Designing an antibody Fv against a Capnocytophaga deoxynucleoside kinase

The target was a deoxynucleoside kinase from Capnocytophaga, possibly just one domain of it. The binding site was mostly helical, with a few loop residues.

Target sequence: MEEFVKLVEHILYMENFNTAITPDLKQKFIELNRTYGNNVPDKYKADVNRLYNSFRDKQSVEVDSNAYAVS

Starting Fv: VH: QVQLVQSGAEVKETGESLNISCKVSGNISTDFLISWVRQMPGNGLEWMGRINIDKSDTNYRPSFQGHVTISADKSTSTAYLQWRSLKASDTAMYYCARMLHGIDTWDVDSDGFDIWGQGTMVTVSS VL: EIVMTQSPLTLPVTPGAPASISCRSSQSLLFGLHLTLLDWYLQKPGQSPQLLIYLASDRFSGVPDRFSGSGSGTDFTLKISRVEAEDVGVYYCMQSGQITDFGQGTRLEIK

Structure prediction before any mutation:
Amino acid sequence: MEEFVKLVEHILYMENFNTAITPDLKQKFIELNRTYGNNVPDKYKADVNRLYNSFRDKQSVEVDSNAYAVS
Amino acid sequence: QVQLVQSGAEVKETGESLNISCKVSGNISTDFLISWVRQMPGNGLEWMGRINIDKSDTNYRPSFQGHVTISADKSTSTAYLQWRSLKASDTAMYYCARMLHGIDTWDVDSDGFDIWGQGTMVTVSS
Amino acid sequence: EIVMTQSPLTLPVTPGAPASISCRSSQSLLFGLHLTLLDWYLQKPGQSPQLLIYLASDRFSGVPDRFSGSGSGTDFTLKISRVEAEDVGVYYCMQSGQITDFGQGTRLEIK
């Protein structure tokens, strides 16, 4: 849990510099999110959800347009 | 192995223009955040600003904005620090440094300025 | 901008003795719950700066274990358990936010 929260914090910090999040880092987030995502502190629940949707959508770029159209 | 190689020492007069460079060399595969750091004679380190070489996105310390221009050439992986009109107070050592946010793996390897250029001495006479 | 204040500014040390350098920031360097955005650098005479410690307490690769960093919030310390001749130089703390700020430096000297 603490390890996942540290990863989330590092990603948020990197976003302040407008730096690209590497594919390896995105995959690490997705893996840890499966185990820990539902139990993160409340202050990070929105960020974790946003990051998950962003990283999942990039991996399925053609699906992103369809998902938006359905909503 | 990544290295930052800076252009050579400069001796200039007040009012002249100057462009110094910082070339990223070695096996390059990712975005780089390159900062410029000033060290005036006998003084400490002073961050001037940074650039993302890939995106040409810049950030300046407010006191340096408008006085210097930070730019990059993506095709040569080179960052630049430029003056249109030098002042005697621009006499200093100038470093470039790579900032790495070090969670490329499970464990954090580094965060901060992990690679520095050798420095470029700039001397400006009145 | 964050003001980074180091003490002492000059630190004479006997070889083999411990050394301690303080750094204080004008604002908390805590990002979120766990990330303390504080680095330590050493500039040896005639050399470019080199990274020693990042995230307040993590040693950079190749840095001897006699160097340790600690602290949180606004109050930080770099310790050298046994000073060696090669440790001579100027030590800087640095905050690594949107704008980067260095402390004024601590010159470590062998007496």
């Amino acid at each position: 849990m603490e390890e996942f929260v540290k990863l989330v914090e590092h990603i948020l910090y990197m976003e302040n510099f407008n730096t690209a999040i590497t594919p390896d880092l995105k995959q690490k987030f997705i893996e840890l999110n499966r185990t820990y995502g539902n139990n993160v502190p409340d202050k990070y629940k929105a960020d974790v959800n946003r990051l998950y949707n962003s990283f999942r959508d990039k991996q399925s770029v053609e699906v992103d347009s369809n998902a938006y159209a359905v909503s | 192995q990544v290295q930052l190689v800076q252009s050579g020492a400069e001796v200039k007069e007040t009012g002249e223009s100057l462009n110094i460079s910082c070339k990223v060399s070695g096996n390059i595969s990712t975005d780089f955040l390159i900062s410029w750091v000033r060290q005036m004679p006998g003084n400490g380190l002073e961050w001037m600003g940074r650039i993302n070489i890939d995106k040409s996105d810049t950030n300046y310390r407010p006191s340096f904005q408008g006085h210097v221009t930070i730019s990059a050439d993506k095709s040569t992986s080179t960052a630049y620090l430029q003056w249109r009109s030098l002042k005697a107070s621009d006499t200093a050592m100038y470093y470039c440094a790579r900032m790495l946010h070090g969670i490329d793996t499970w464990d954090v390897d580094s965060d901060g300025f992990d690679i520095w250029g050798q420095g470029t001495m700039v001397t400006v006479s009145s | 901008e964050i003001v980074m204040t180091q003490s002492p500014l000059t630190l004479p040390v006997t070889p083999g003795a411990p050394a301690s350098i303080s750094c204080r920031s004008s604002q908390s360097l805590l990002f979120g719950l766990h990330l303390t955005l504080l680095d330590w650098y050493l500039q040896k005479p005639g050399q470019s700066p080199q990274l020693l410690i990042y995230l307040a307490s993590d040693r950079f690769s190749g840095v001897p274990d006699r160097f340790s960093g600690s602290g949180s919030g606004t109050d930080f310390t770099l310790k050298i358990s046994r000073v060696e001749a090669e440790d001579v130089g100027v030590y800087y703390c640095m905050q690594s936010g949107q704008i980067t700020d260095f402390g004024q430096g601590t010159r470590l000297e062998i007496k």

Every structure here, like every gain, loss or neutral effect, was computed rather than measured. Numbering runs sequentially along each chain, and residues without a heavy-chain or light-chain label belong to the target.

Initially, the light chain lay mainly against the target's helix around Glu9 and Tyr13, while several heavy-chain side chains surrounded Phe17.

1. Compared with the starting design, the binder carrying tyrosine in place of heavy-chain Lys55 showed a predicted loss of affinity. The CDR-H2 lysine had hydrogen-bonded to the backbone of target Asn18, whereas the tyrosine could not be placed reliably. Losing that bond may explain the result, and lysine stayed.

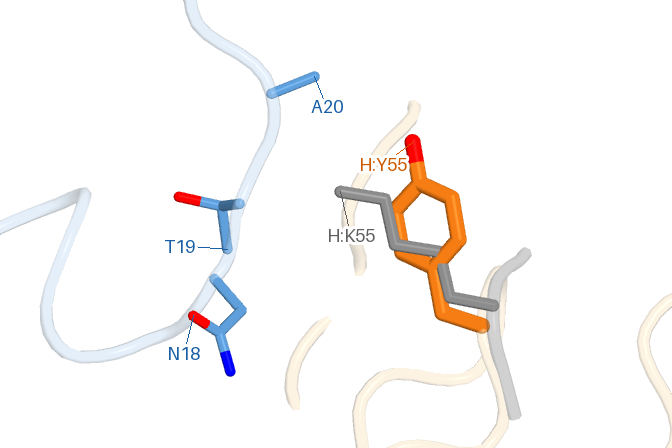
Tyrosine (orange) in place of heavy-chain Lys55 (gray), with target Asn18, Thr19 and Ala20 in blue. Each close-up shows one of several predicted models, with close polar atoms joined by dashes; the discussion ignores those that don't recur across predictions.

2. The thing to know about phenylalanine in place of heavy-chain His101 is that it strengthened the predicted interaction. This CDR-H3 position kept its contacts with target Tyr13, Met14 and Phe17 and added Thr19. A nonpolar ring probably suited this largely hydrophobic patch better than polar histidine did. The substitution was carried forward.

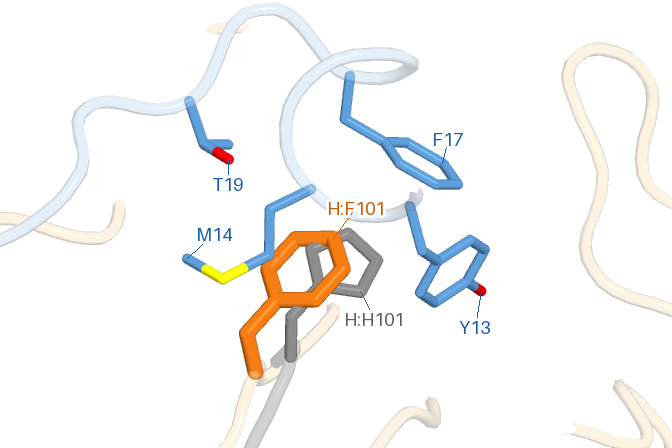
Phenylalanine in place of heavy-chain His101, with target Tyr13, Met14, Phe17 and Thr19.

3. Relative to the best design so far, the design with phenylalanine in place of heavy-chain Ile103 was predicted to bind about equally well. The CDR-H3 isoleucine had no persistent contact in that background. The ring reached target Leu7, His10 and Leu25, and heavy-chain Asp111 also met His10. These added contacts brought no evident benefit, so isoleucine stayed.

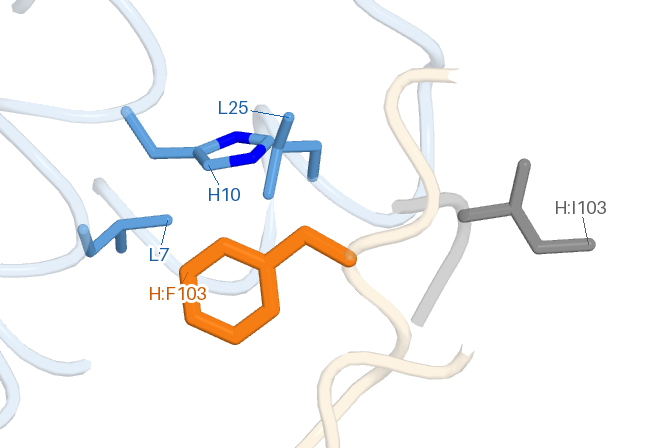
Phenylalanine in place of heavy-chain Ile103, with target Leu7, His10 and Leu25.

4. For the design with leucine in place of light-chain Phe31, predicted binding deteriorated sharply. The CDR-L1 ring had rested against target Glu9, Leu12 and Tyr13, but leucine retained only Tyr13. Light-chain His34 also lost a hydrogen bond to Glu9. New contacts elsewhere, with His10 and Pro41, apparently could not offset the poorer coverage of the helix, and the substitution was dropped.

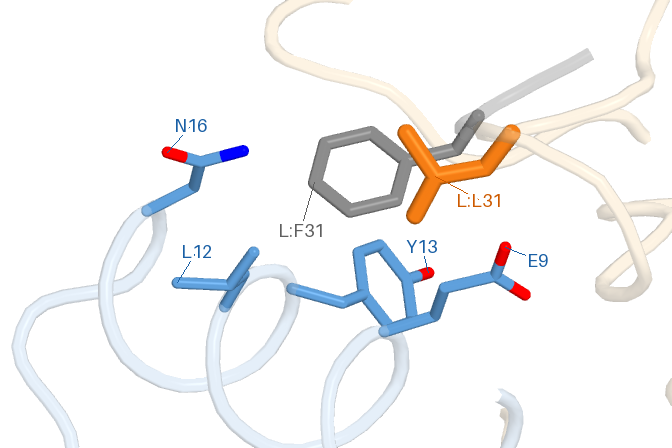
Leucine in place of light-chain Phe31, with target Glu9, Leu12, Tyr13 and Asn16.

5. The design with tyrosine in place of light-chain Leu55 was expected to lose affinity. The CDR-L2 leucine had only grazed target His10, whereas tyrosine lay against it and formed a hydrogen bond. Heavy-chain Ile103 also gained contact with Leu25. These contacts did not explain the loss, and leucine stayed.

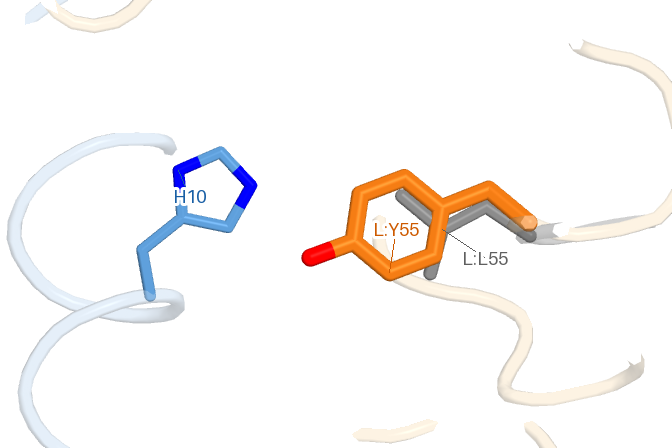
Tyrosine in place of light-chain Leu55, with target His10.

6. When aspartate in place of light-chain Gly32 was modeled, the complex was greatly destabilized. The CDR-L1 glycine had brushed target Glu9, Lys43 and Tyr44, and aspartate had no dependable placement. Crowding, repulsion from Glu9 or a backbone shape requiring glycine could each be responsible. Glycine was retained.

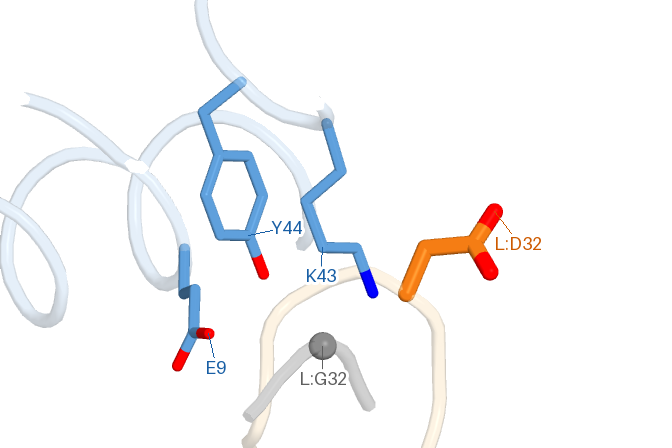
Aspartate in place of light-chain Gly32, with target Glu9, Lys43 and Tyr44.

7. Compared with the best design so far, the binder carrying glutamate in place of light-chain Gln98 showed essentially no change in predicted affinity. The CDR-L3 glutamine had hydrogen-bonded to the backbone of target Asn16; glutamate, lacking the amide donor, only skimmed that residue. Heavy-chain Ile103 gained contact with Leu25, while heavy-chain Trp106 lost Lys28. The bond seemed dispensable, but the substitution was not adopted.

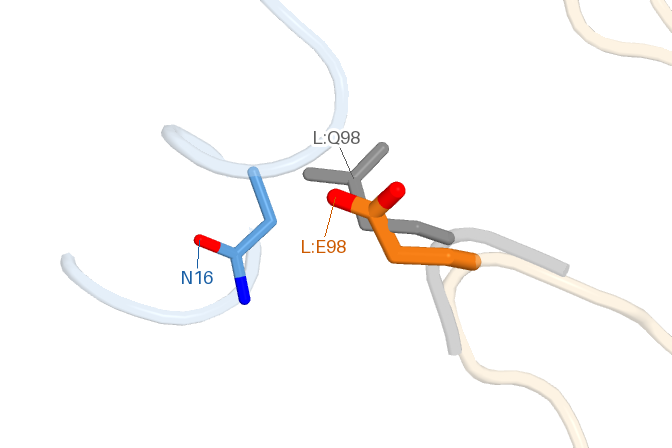
Glutamate in place of light-chain Gln98, with target Asn16.

8. The point about tyrosine in place of heavy-chain Lys55, now alongside heavy-chain Phe101, is that it weakened the predicted interaction. Tyrosine traded the hydrogen bond to the backbone of target Asn18 for glancing contacts with Asn18 and Ala20. Flexible lysine probably reached that backbone more easily, and it was kept.

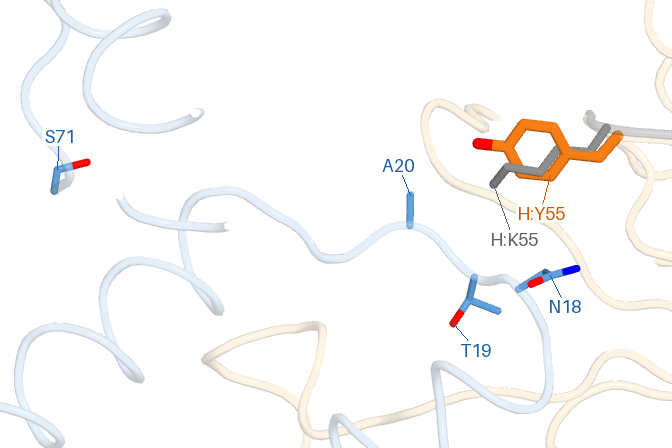
Tyrosine in place of heavy-chain Lys55, with target Asn18, Thr19, Ala20 and Ser71.

9. Relative to the best design so far, the design with proline in place of heavy-chain Asp111 was predicted to bind far worse. Aspartate had made only marginal contact with target His10 and Tyr13, and the proline's position was uncertain. Proline restricts the backbone and removes its amide hydrogen, so it may have distorted CDR-H3. It was discarded.

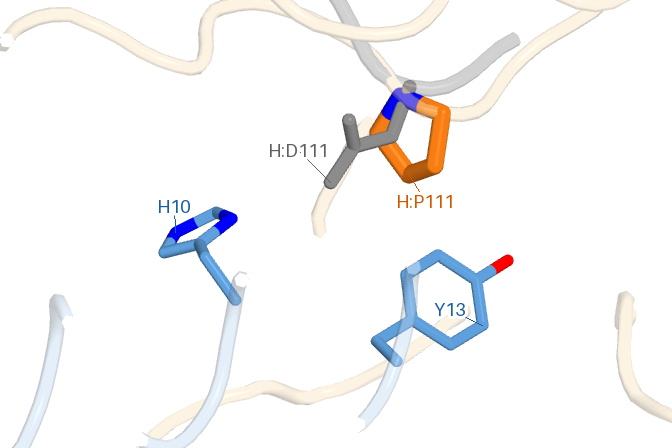
Proline in place of heavy-chain Asp111, with target His10 and Tyr13.

10. For the design with tyrosine in place of light-chain Leu33, predicted binding improved. The backbone of this CDR-L1 residue kept its hydrogen bond to target Glu9 but lost one to Tyr44. The ring retained leucine's contacts with Lys43 and Tyr44 and extended to Pro41. Broader packing plausibly outweighed the lost bond, and tyrosine was carried forward.

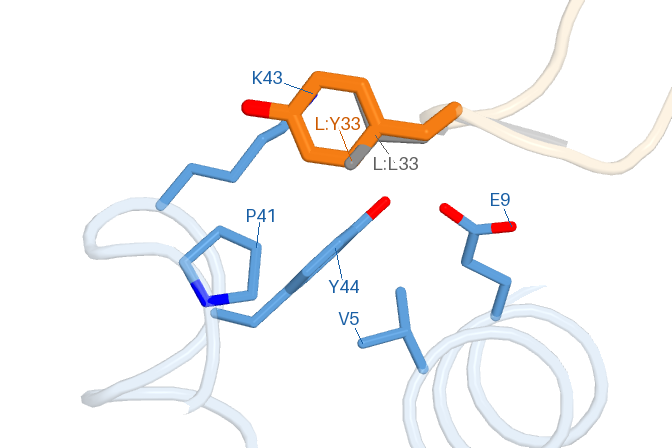
Tyrosine in place of light-chain Leu33, with target Glu9, Pro41, Lys43 and Tyr44.

11. The design with serine in place of heavy-chain Asp104 was expected to keep roughly the affinity of the best design so far. The CDR-H3 aspartate had hydrogen-bonded to target Thr22 and touched Leu25, while the shorter serine made no lasting contact. Those interactions apparently contributed little overall, perhaps because water competed for the polar groups. Aspartate stayed.

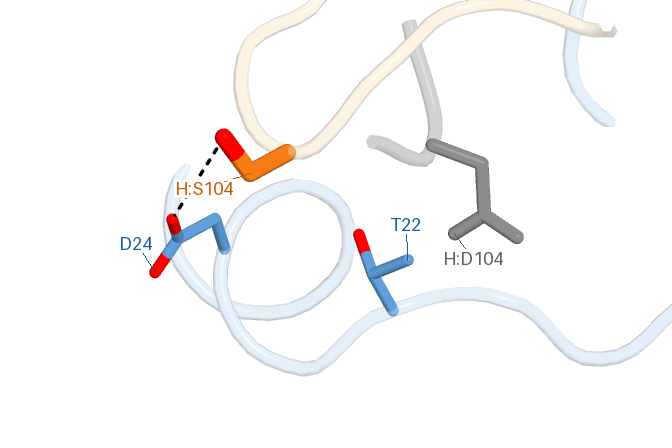
Serine in place of heavy-chain Asp104, with target Thr22 and Asp24.

12. When methionine in place of light-chain Phe31 was modeled, the complex was destabilized. Methionine held target Leu12 and Tyr13 but lost Glu9, while light-chain Leu35 gained contact with Tyr13. Together with the earlier leucine substitution, this suggested that a broad ring covered the helix better than an aliphatic chain. Phenylalanine remained.

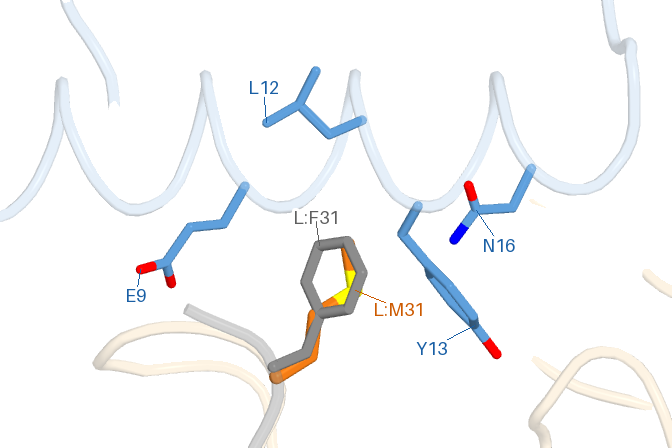
Methionine in place of light-chain Phe31, with target Glu9, Leu12, Tyr13 and Asn16.

13. Compared with the best design so far, the binder carrying glycine in place of heavy-chain Arg50 showed a large predicted loss of affinity. The CDR-H2 arginine had lain against target Phe17, and no reliable arrangement emerged with glycine. Removing the side chain probably cost packing, and possibly a cation–π attraction. Arginine was kept.

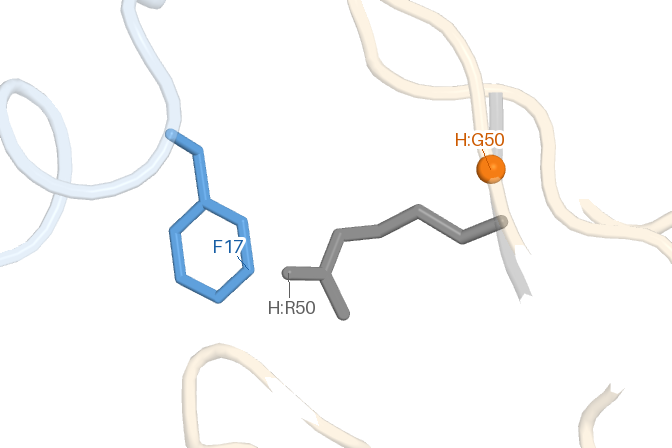
Glycine in place of heavy-chain Arg50, with target Phe17.

14. What mattered about isoleucine in place of heavy-chain Asn52 was that it weakened the predicted interaction. The CDR-H2 asparagine had lightly touched target Phe17, Asn18 and Thr19, whereas isoleucine pressed against Asn18 and Thr19. A branched, nonpolar group may have been ill suited to this polar loop. Asparagine stayed.

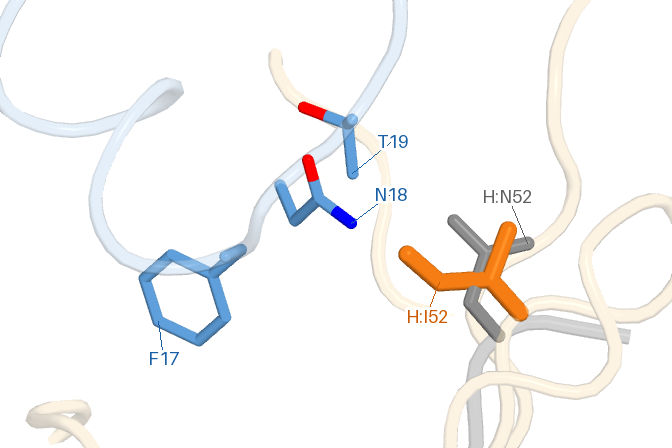
Isoleucine in place of heavy-chain Asn52, with target Phe17, Asn18 and Thr19.

15. The design with valine in place of light-chain Leu37 was expected to lose affinity. Both side chains contacted target Tyr13 from CDR-L1, and light-chain Leu35 gained contact with it too, so the contacts alone did not explain the loss. The shorter valine perhaps fitted less snugly, and it was dropped.

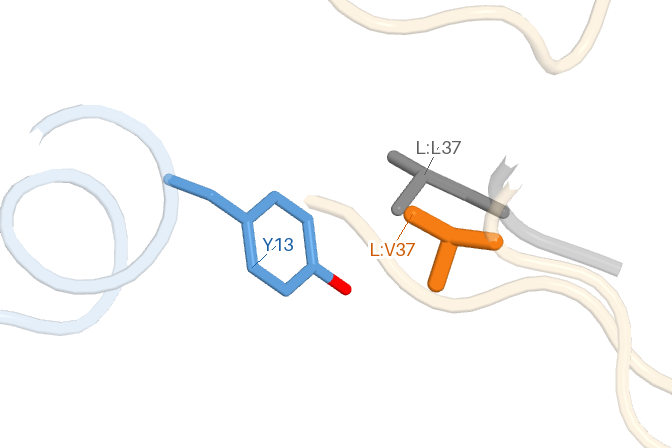
Valine in place of light-chain Leu37, with target Tyr13.

16. For the design with phenylalanine in place of heavy-chain Met99, predicted binding improved. The CDR-H3 methionine had rested against target Tyr13 and Phe17, yet phenylalanine only grazed Tyr13, which light-chain Leu35 now contacted. The direct contacts did not explain the gain, though the ring might have supported the surrounding loops. The substitution was kept.

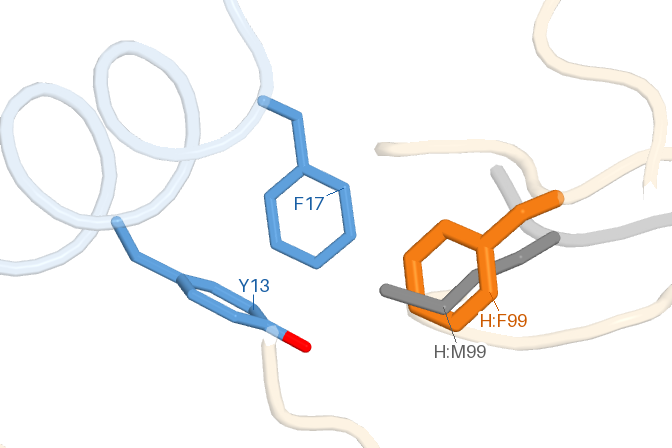
Phenylalanine in place of heavy-chain Met99, with target Tyr13 and Phe17.

The best design overall combined heavy-chain Phe99, heavy-chain Phe101 and light-chain Tyr33. It was predicted to bind far better than the starting design, with moderate confidence in its modeled interface.

Final Fv: VH: QVQLVQSGAEVKETGESLNISCKVSGNISTDFLISWVRQMPGNGLEWMGRINIDKSDTNYRPSFQGHVTISADKSTSTAYLQWRSLKASDTAMYYCARFLFGIDTWDVDSDGFDIWGQGTMVTVSS VL: EIVMTQSPLTLPVTPGAPASISCRSSQSLLFGYHLTLLDWYLQKPGQSPQLLIYLASDRFSGVPDRFSGSGSGTDFTLKISRVEAEDVGVYYCMQSGQITDFGQGTRLEIK

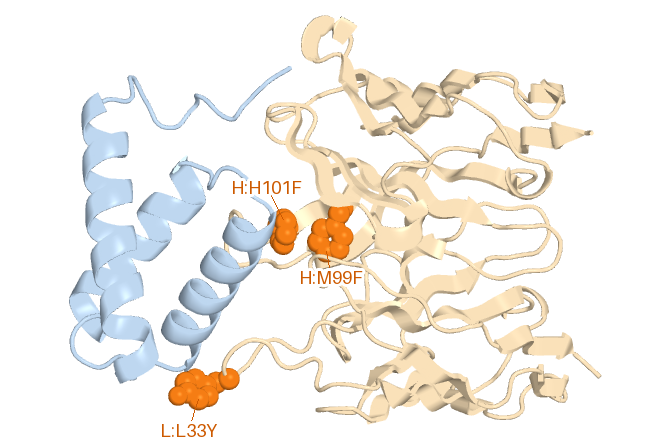
The final complex, with the target pale blue, the binder pale orange and the substituted side chains as orange spheres.

For this target, the predictions favored aromatic side chains at particular sites: heavy-chain Phe101 against target Tyr13, Met14 and Phe17; light-chain Phe31 across Glu9, Leu12 and Tyr13; and light-chain Tyr33 beside Pro41, Lys43 and Tyr44. Heavy-chain Phe99 was also preferred, for less clear reasons. They favored keeping the long heavy-chain Arg50 against Phe17, the nonpolar light-chain Leu37 against Tyr13, and the polar heavy-chain Asn52 and heavy-chain Lys55, both hydrogen-bonded to the Asn18 backbone in the final model. Light-chain His34 and light-chain Ser96 hydrogen-bonded to Glu9 and Tyr13, respectively, but were never varied.

The predictions weighed most heavily against leucine in place of light-chain Phe31, aspartate in place of light-chain Gly32, glycine in place of heavy-chain Arg50 and proline in place of heavy-chain Asp111. Extra contact alone was a poor guide, since new rings directed at target His10 left predicted binding similar or worse.